Fitting a nanobody to an anti-sigma factor antagonist

The surface this nanobody covers includes one side of a helix, the loop that follows it, and a pair of neighbouring strands with the turn between them. It mixes acidic, basic and hydrophobic side chains, and belongs to an anti-sigma factor antagonist from Rhodospirillales.

Target sequence: MEKRGIQYRLADDGDHLTVALEGRLDFAAERQFQELLADLVVSRKRRVTFDLSGLSHIDSVGLGLLYIAREDLGKVNIALALLRPRETVLRMLELTETTKIFAITR

Starting nanobody: QVQLQESGGGLVQPGGSLRLSCAASGSVSSLKATGWYRQPPGKQREWVATISKSGILFYADSVKGRFAISRDNAKNTVYLQMNDLKPEDTAVYYCNAEYGDGESWGQGTQVTVSS

Predicted complex (target, then binder):
């Protein structure tokens, strides 16, 4: 079966975890993203960063997944930040004013 | 309810190795994560390592590279392989199981690293 949705890699750096997301963050990614989120909430990390530099697409479902992640991680005192959104993904975050809600590093 | 029993502790010289076991029983299907904590003498309990339901491994900085957590699902047992042990690893080691609306702890197993 052809892979759909997102792929990810984890980089564990002490109390900080970086998750590199690749592909598309849309409805097809929902199951994989929710499984990732379940792992992150038990990680015992103080900070998680989603590296969006490999993300080619995000839509309204994907934005909702980011907000869910921020909420769920916040409940266990894990701060979530976004890193290096590119091109159309960056534009979507700006147009929806998501840059006002998340800590984003370019 | 999940009940946890640790084993495998003991006295070892610096640089040595031990393997701890944590056998889980009861309602194990609801587990979200299993992990290890330790309480050094006179100090608060601190996190050591976690294995998530999906099998992802997380470690505290102080043990990364020296300790390895693993799981045998057929036996409902989680292991902590501790290598290159140091005196500061001396502690009572506790197994922890996290599930839905709660958590369970084992009774603890003593690890002593002394020359």
């Amino acid at each position: 079966m052809e892979k759909r949705g997102i792929q990810y890699r984890l980089a564990d750096d002490g109390d900080h975890l970086t998750v590199a997301l690749e592909g598309r963050l849309d409805f097809a990614a929902e199951r994989q993203f929710q499984e990732l989120l379940a792992d992150l909430v038990v990680s015992r990390k103080r900070r998680v960063t989603f590296d969006l530099s490999g993300l080619s697409h995000i839509d309204s479902v994907g934005l909702g997944l980011l907000y869910i992640a921020r909420e769920d991680l916040g409940k266990v005192n894990i701060a979530l930040a976004l890193l290096r959104p590119r091109e159309t993904v960056l534009r979507m975050l700006e147009l929806t004013e998501t840059t006002k809600i998340f800590a984003i590093t370019r | 309810q999940v009940q946890l029993q640790e084993s495998g502790g003991g006295l070892v010289q610096p640089g040595g190795s031990l393997r701890l076991s944590c056998a889980a029983s009861g309602s194990v299907s609801s587990l979200k994560a299993t992990g290890w904590y330790r309480q050094p003498p006179g100090k608060q309990r601190e996190w050591v390592a976690t294995i998530s339901k999906s099998g992802i491994l997380f470690y505290a900085d102080s043990v990364k590279g020296r300790f390895a957590i693993s799981r045998d699902n057929a036996k409902n047992t989680v292991y902590l392989q501790m290598n290159d042990l140091k005196p500061e690893d001396t502690a009572v080691y506790y197994c922890n199981a996290e599930y839905g609306d709660g958590e369970s702890w084992g009774q603890g197993t003593q690890v002593t690293v002394s020359s």

All structures here are computer models, and every effect on binding is predicted from them rather than measured. Residues are numbered sequentially along each chain, without an antibody numbering scheme.

At the start, the binder's CDR2 loop lies against the target's D39 and S43, while binder residues Y37, W47 and E98 meet the target's R44. Each step makes one or more replacements in the current lead, the best design up to that point, and is compared with it.

Problem: In step 1, binder F58, a CDR2 residue resting against the target's S43, becomes leucine. True or false: F58L is predicted to boost affinity.

Solution: False; predicted affinity falls sharply, and the starting design stays. The variant has no reliable placement on the target. Leucine is still hydrophobic, so the size or flat shape of the ring probably matters.

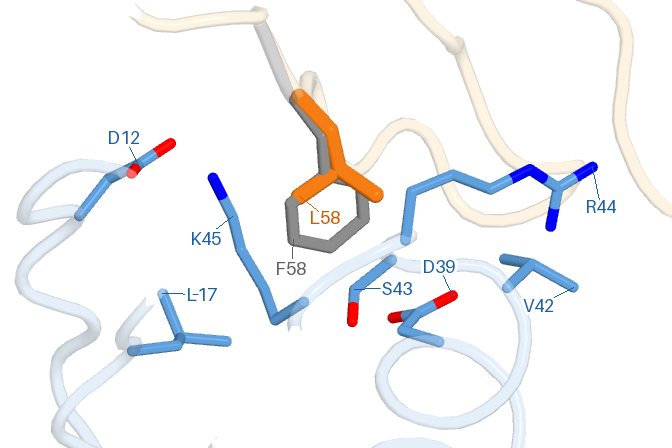
F58L is overlaid on the earlier pose near target D39, S43 and K45, with old side chains gray, new ones orange and target residues blue in all close-ups. These views use one predicted model apiece and draw its polar contacts as dashes; the text counts only contacts that most of the models share.

Problem: Step 2 changes binder S54, which hydrogen bonds from CDR2 to the target's D39. Is the S54H variant expected to be a weaker or stronger partner?

Solution: Much stronger, it appears, and it becomes the current lead. H54 hydrogen bonds to D39 through both side chain and backbone, adds a hydrogen bond to the backbone of target E35, and lies against both residues. Binder I56 also gains contact with target L10. The polar ring seems able to span a turn of the helix that serine is too short to bridge.

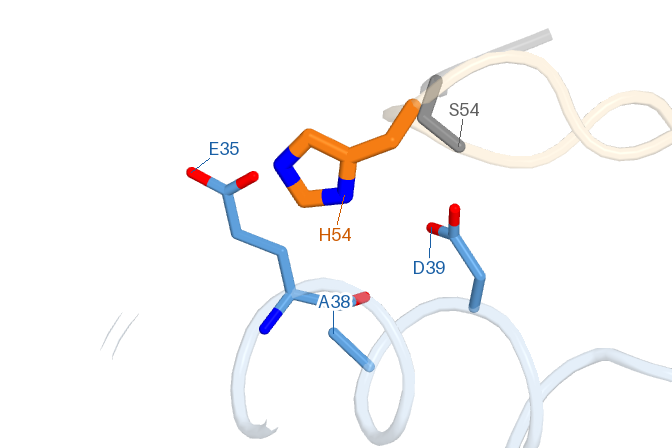
S54H is shown with target E35, A38 and D39.

Problem: Step 3 alters two CDR2 neighbours: binder G55, which only grazes target D39, and I56, which sits against target L10 and D39. Report the expected binding outcome of G55Y/I56Y.

Solution: Likely much impaired, so both are dropped. No dependable complex emerges. Two large rings may crowd the loop, or the turn may need glycine's flexibility; the pair cannot separate these causes.

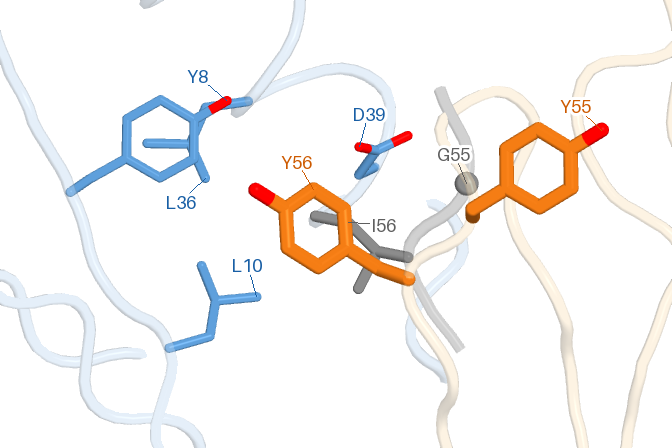
G55Y/I56Y is shown with target Y8, L10, L36 and D39.

Problem: Binder S52, in CDR2, presses against target D39 and hydrogen bonds to it. True or false: S52W, in step 4, would raise modelled affinity.

Solution: False; modelled affinity drops steeply and the lead is unchanged. The model cannot place this variant with confidence. Serine already sits close to the helix, which probably leaves no room for tryptophan.

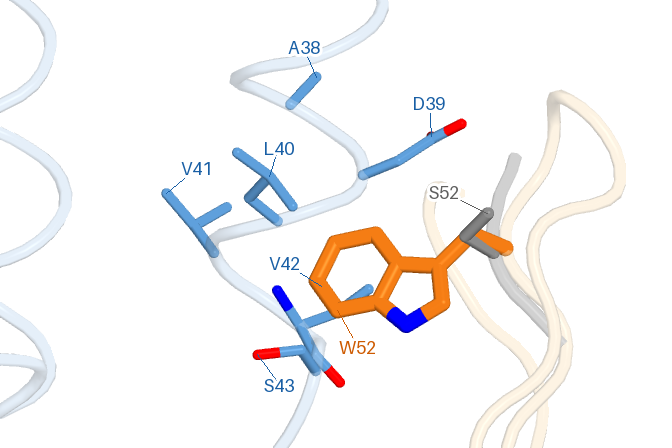
S52W is overlaid on the earlier pose near target A38, D39 and V42.

Problem: Step 5 moves to binder K53, a CDR2 residue that just brushes target D39. Does K53R make a weaker or stronger predicted partner?

Solution: Apparently neither, and lysine stays. Arginine keeps the positive charge and makes the same glancing contact, so the interface probably feels little difference.

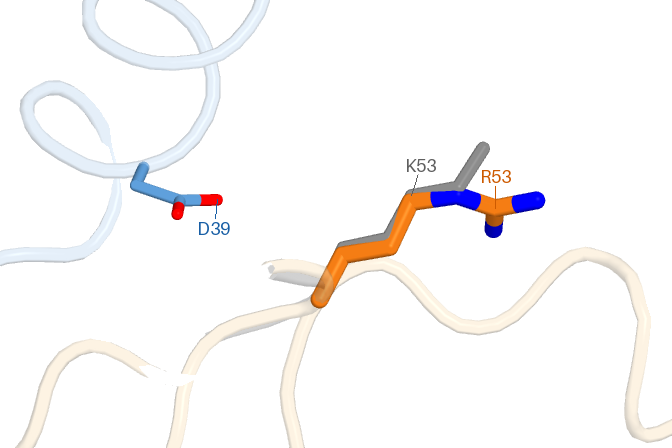
K53R is shown with target D39.

Problem: Step 6 changes binder V28, in CDR1 and without lasting target contact, along with I56, which rests on target L10 and D39. What binding outcome is expected for V28I/I56N?

Solution: Likely improved, and both replacements enter the current lead. N56 keeps the old contacts and adds hydrogen bonds to target Y8 and D39, as suits an amide that can both donate and accept. Binder F58 gains contact with target L10 and D39, and the backbone of binder Y59 bonds to target K45. I28 stays off the interface. The new bonds are a tempting explanation, but this step cannot divide the credit.

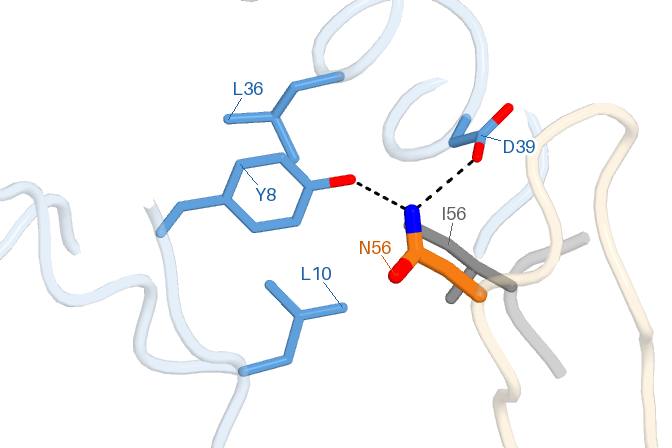
I56N is shown with target Y8, L10, L36 and D39.

Problem: Binder H54 lies against target E35 and D39 and hydrogen bonds to both. True or false: H54R, in step 7, should boost predicted affinity.

Solution: False; predicted affinity goes far down, and histidine stays. R54 forms a salt bridge with E35, but the hydrogen bonds histidine made are gone. Binder N56 also loses its bond to target Y8, and F58 its contact with D39. One favorable charge pair apparently cannot replace a well-fitted network.

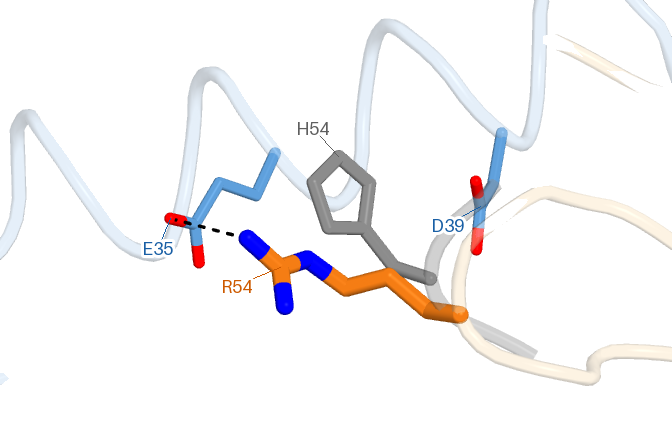
H54R is shown with target E35 and D39.

Problem: Step 8 changes H54, with its bonds to target E35 and D39, and binder Y59, whose backbone bonds to target K45. Is H54Y/Y59Q expected to be a weaker or stronger partner?

Solution: Weaker, it appears, so neither is kept. Y54 covers target E35, A38 and D39 and keeps the backbone bond to D39, but lacks histidine's other hydrogen bonds. Q59 bonds through its backbone to target D12 as well as K45. Binder K53 and N56 gain backbone bonds to D39, while binder K64 no longer packs against D12. Losing histidine's bonds is a plausible cause, though the two replacements are not separated.

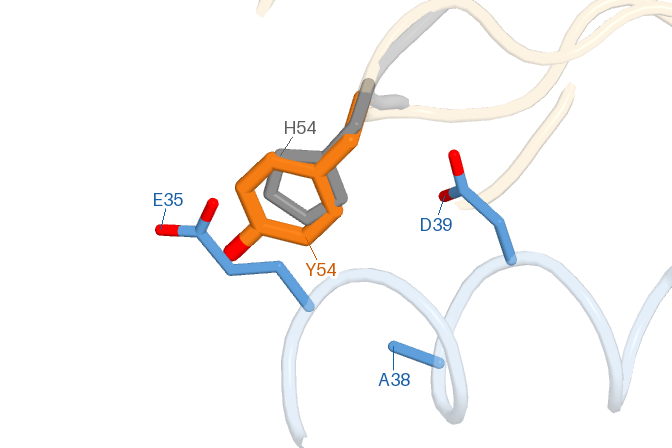
H54Y is shown with target E35, A38 and D39.

Problem: Binder N56 hydrogen bonds to target Y8 and D39 and touches L10. Report the expected binding outcome of N56E in step 9.

Solution: Likely far worse than the current lead, which stands. The variant finds no convincing position. Glutamate would bring a negative charge next to D39 and hydrophobic L10, and it cannot donate a hydrogen bond as asparagine does.

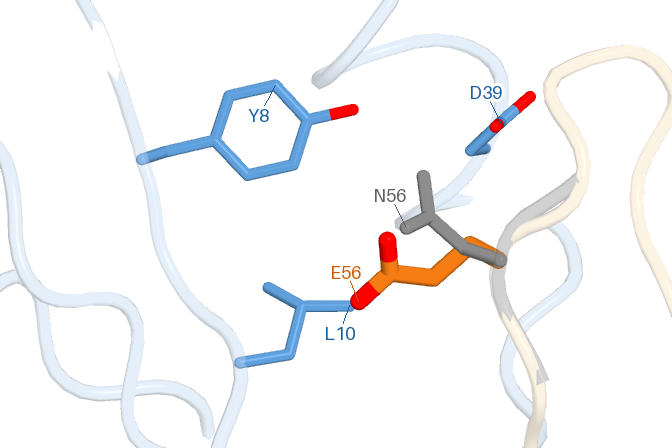
N56E is overlaid on the earlier pose near target Y8, L10 and D39.

Problem: Binder F58 now nestles among target L10, L17, D39, S43 and K45, and binder E98, in CDR3, forms a salt bridge with target R44. True or false: step 10, F58A/E98I, is predicted to increase affinity.

Solution: False; the prediction is a large loss, with no trustworthy complex, and both are discarded. Alanine would leave the ring's space empty, and isoleucine cannot pair with arginine. Given step 1, removing the ring could be enough by itself.

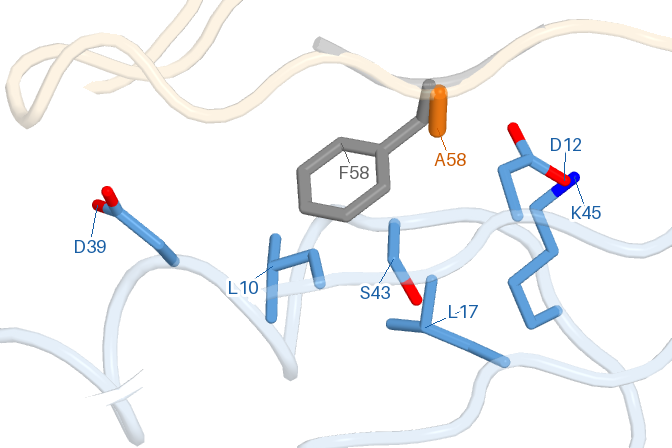
F58A is overlaid on the earlier pose near target L10, L17, S43 and K45.

Problem: Step 11 changes F58, in that same niche, and its CDR2 neighbour L57, which has no steady hold on the target. Is L57N/F58I a weaker or stronger partner in the model?

Solution: Much weaker, it appears, and the lead holds. The binder's placement becomes uncertain. Like leucine, branched isoleucine may be a poor substitute for a flat ring, although L57N could also disturb the loop.

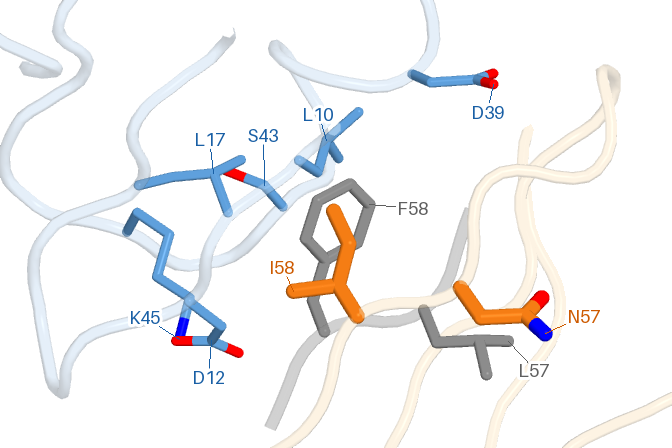
L57N/F58I is shown with target L10, L17, D39, S43 and K45.

Problem: Step 12 pairs a replacement at binder S52, hydrogen bonded to target D39, with one at F58, beside target L10 and L17. What is the expected binding outcome of S52D/F58Y?

Solution: Likely much impaired, so neither is carried forward. The modelled binder moves to another surface, where D52 touches target F27 and Y58 meets target V61, G64, L65 and I68. At the original site, aspartate might be repelled by D39, and tyrosine's hydroxyl might not fit. Either could explain the move.

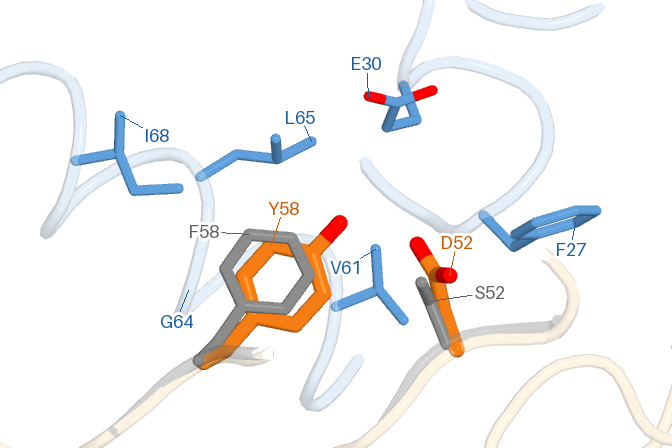
S52D/F58Y is shown, with the two binders superimposed, near target F27, V61, G64, L65 and I68.

Problem: Step 13 returns to binder N56 and its hydrogen bonds with target Y8 and D39. True or false: N56D would boost computed affinity.

Solution: False; computed affinity falls a long way, and asparagine stays. Again no reliable complex forms. Aspartate is almost the same shape as asparagine, so together with step 9 this points to negative charge beside D39 as the trouble.

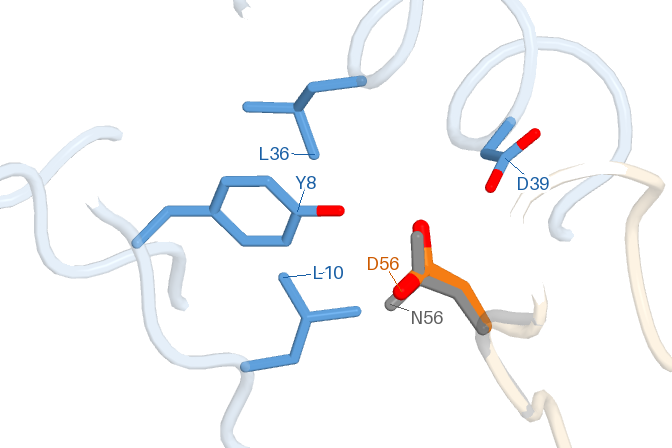
N56D is overlaid on the earlier pose near target Y8, L10 and D39.

Problem: Step 14 restores the starting residue at binder position 56, where asparagine contacts target Y8, L10 and D39. Should N56I be a weaker or stronger predicted partner?

Solution: Apparently neither, so the lead keeps N56. Isoleucine touches all three residues without hydrogen bonding. Several nearby contacts lapse, including the bond from binder Y59 to target K45, and binder K64 comes close to the like-charged K45. Hydrophobic packing may make up for these losses. The tie also means that asparagine cannot simply be credited with the gain in step 6, which the contacts do not fully explain.

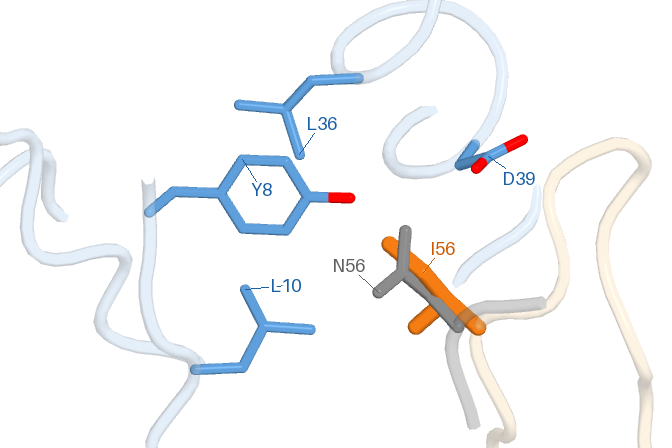
N56I is shown with target Y8, L10, L36 and D39.

Problem: Binder S52 and H54 both hydrogen bond to target D39, and H54 also reaches E35. Report the expected binding outcome of S52K/H54R in step 15.

Solution: Likely far poorer than the lead, and both are dropped. Although positive charges might seem to suit this acidic helix, the model yields no credible complex. H54R is already harmful alone, and lysine may be too long for position 52.

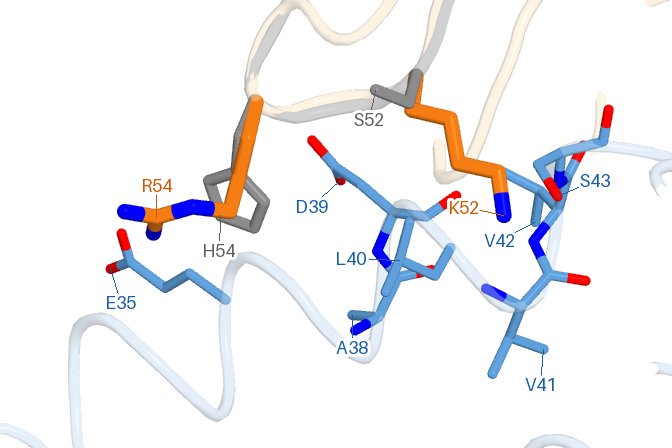
S52K/H54R is overlaid on the earlier pose near target E35, D39 and V42.

Problem: Step 16 changes binder K32, a CDR1 residue skimming target V42, and F58, between target L10, L17, D39, S43 and K45. True or false: K32E/F58E is predicted to raise affinity.

Solution: False; predicted affinity is much lower, the binder has no settled position, and the lead remains. Glutamate at 58 would put a charge against two leucines and near D39, probably outweighing any attraction to K45. The part played by K32E is unknown.

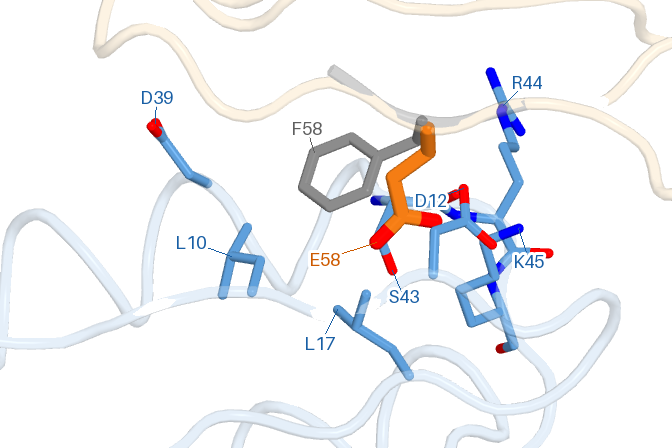
F58E is overlaid on the earlier pose near target L10, L17, D39 and K45.

Problem: In step 17, binder S52, which touches and hydrogen bonds to target D39, becomes alanine. Is the S52A variant expected to be a weaker or stronger partner?

Solution: Stronger, it appears, and it becomes the current lead. A52 still rests against D39. The serine's hydrogen bond is gone, but the backbones of binder G55 and N56 now bond to D39. Removing the hydroxyl may let the loop close around the aspartate, which also fits the poor showing of every variant with a larger residue here.

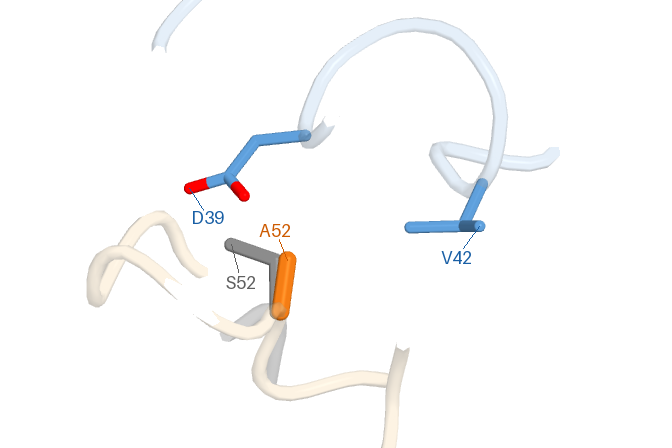
S52A is shown with target D39 and V42.

Problem: In this lead, binder E98 makes only slight contact with target V42 and R44. What binding outcome is expected for E98I in step 18?

Solution: Likely comparable to the lead, so glutamate stays. I98 has no lasting contact with the target. The earlier salt bridge has already faded, leaving little to lose. This supports F58A as the main problem in step 10, although that pair is tested on a different lead.

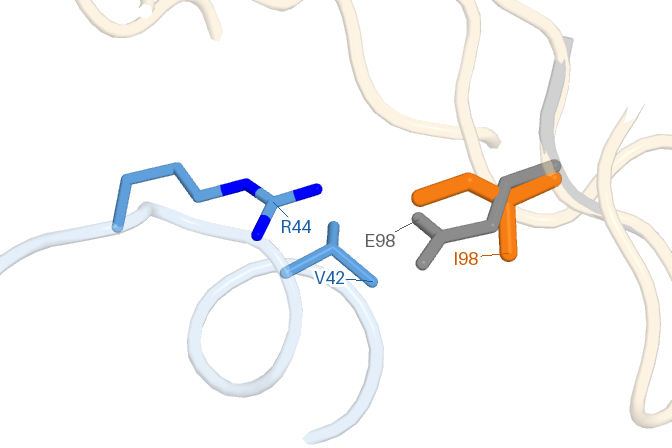
E98I is shown with target V42 and R44.

Problem: Binder Y59 now hydrogen bonds through its backbone to target D12 and K45. True or false: Y59N, in step 19, would boost modelled affinity.

Solution: False; modelled affinity stays level, and tyrosine is kept. N59 makes both backbone bonds, which probably explains why the side chain matters little. Binder K64 trades packing against target D12 for a salt bridge with target D13.

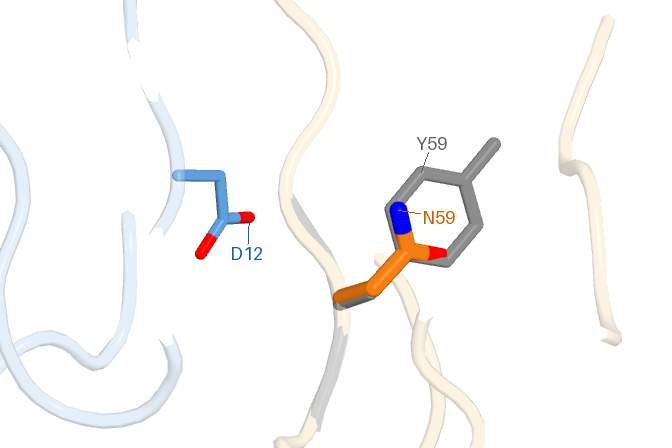
Y59N is shown with target D12.

The best design overall is the lead from step 17, carrying V28I/S52A/S54H/I56N. It is predicted to bind far better than the starting nanobody, and its interface is modelled with confidence.

Final nanobody: QVQLQESGGGLVQPGGSLRLSCAASGSISSLKATGWYRQPPGKQREWVATIAKHGNLFYADSVKGRFAISRDNAKNTVYLQMNDLKPEDTAVYYCNAEYGDGESWGQGTQVTVSS

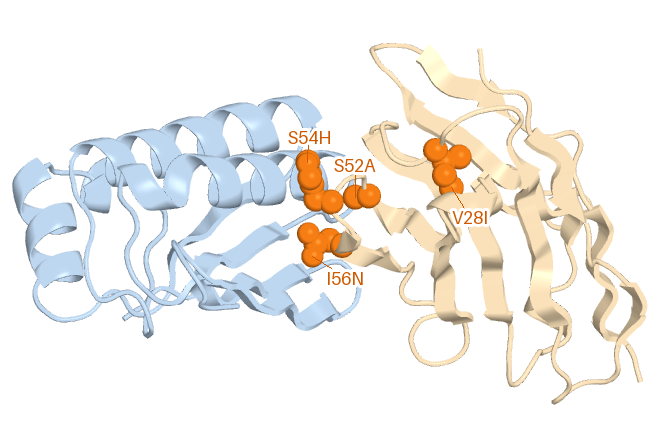
The whole final complex shows the target in pale blue and the binder in pale orange, with side chains that differ from the start as orange spheres.

For this target, the predictions favor a CDR2 loop wrapped closely around the target's D39. Binder position 52 should be small, with alanine preferred to serine. Position 54 does best as histidine, which bonds to both D39 and the backbone of target E35. Glycine 55 adds a backbone bond, and position 56 should be uncharged, with asparagine and isoleucine about equal beside target Y8 and L10. Phenylalanine at 58 fills the space among target L10, L17, D39, L40, S43 and K45; every variant that replaces it is predicted to bind far worse.

Around this core, binder K32 and A33 rest on target V42, Y37 and W47 hold target R44, and D61 and K64 meet target G14 and D12, though none of these is tested alone. Binder positions 53, 59 and 98 tolerate the single replacements tried. The predictions argue against bulk at 52, acidic residues at 56, paired large rings at 55 and 56, and trading histidine 54 for arginine merely to match the target's negative charge.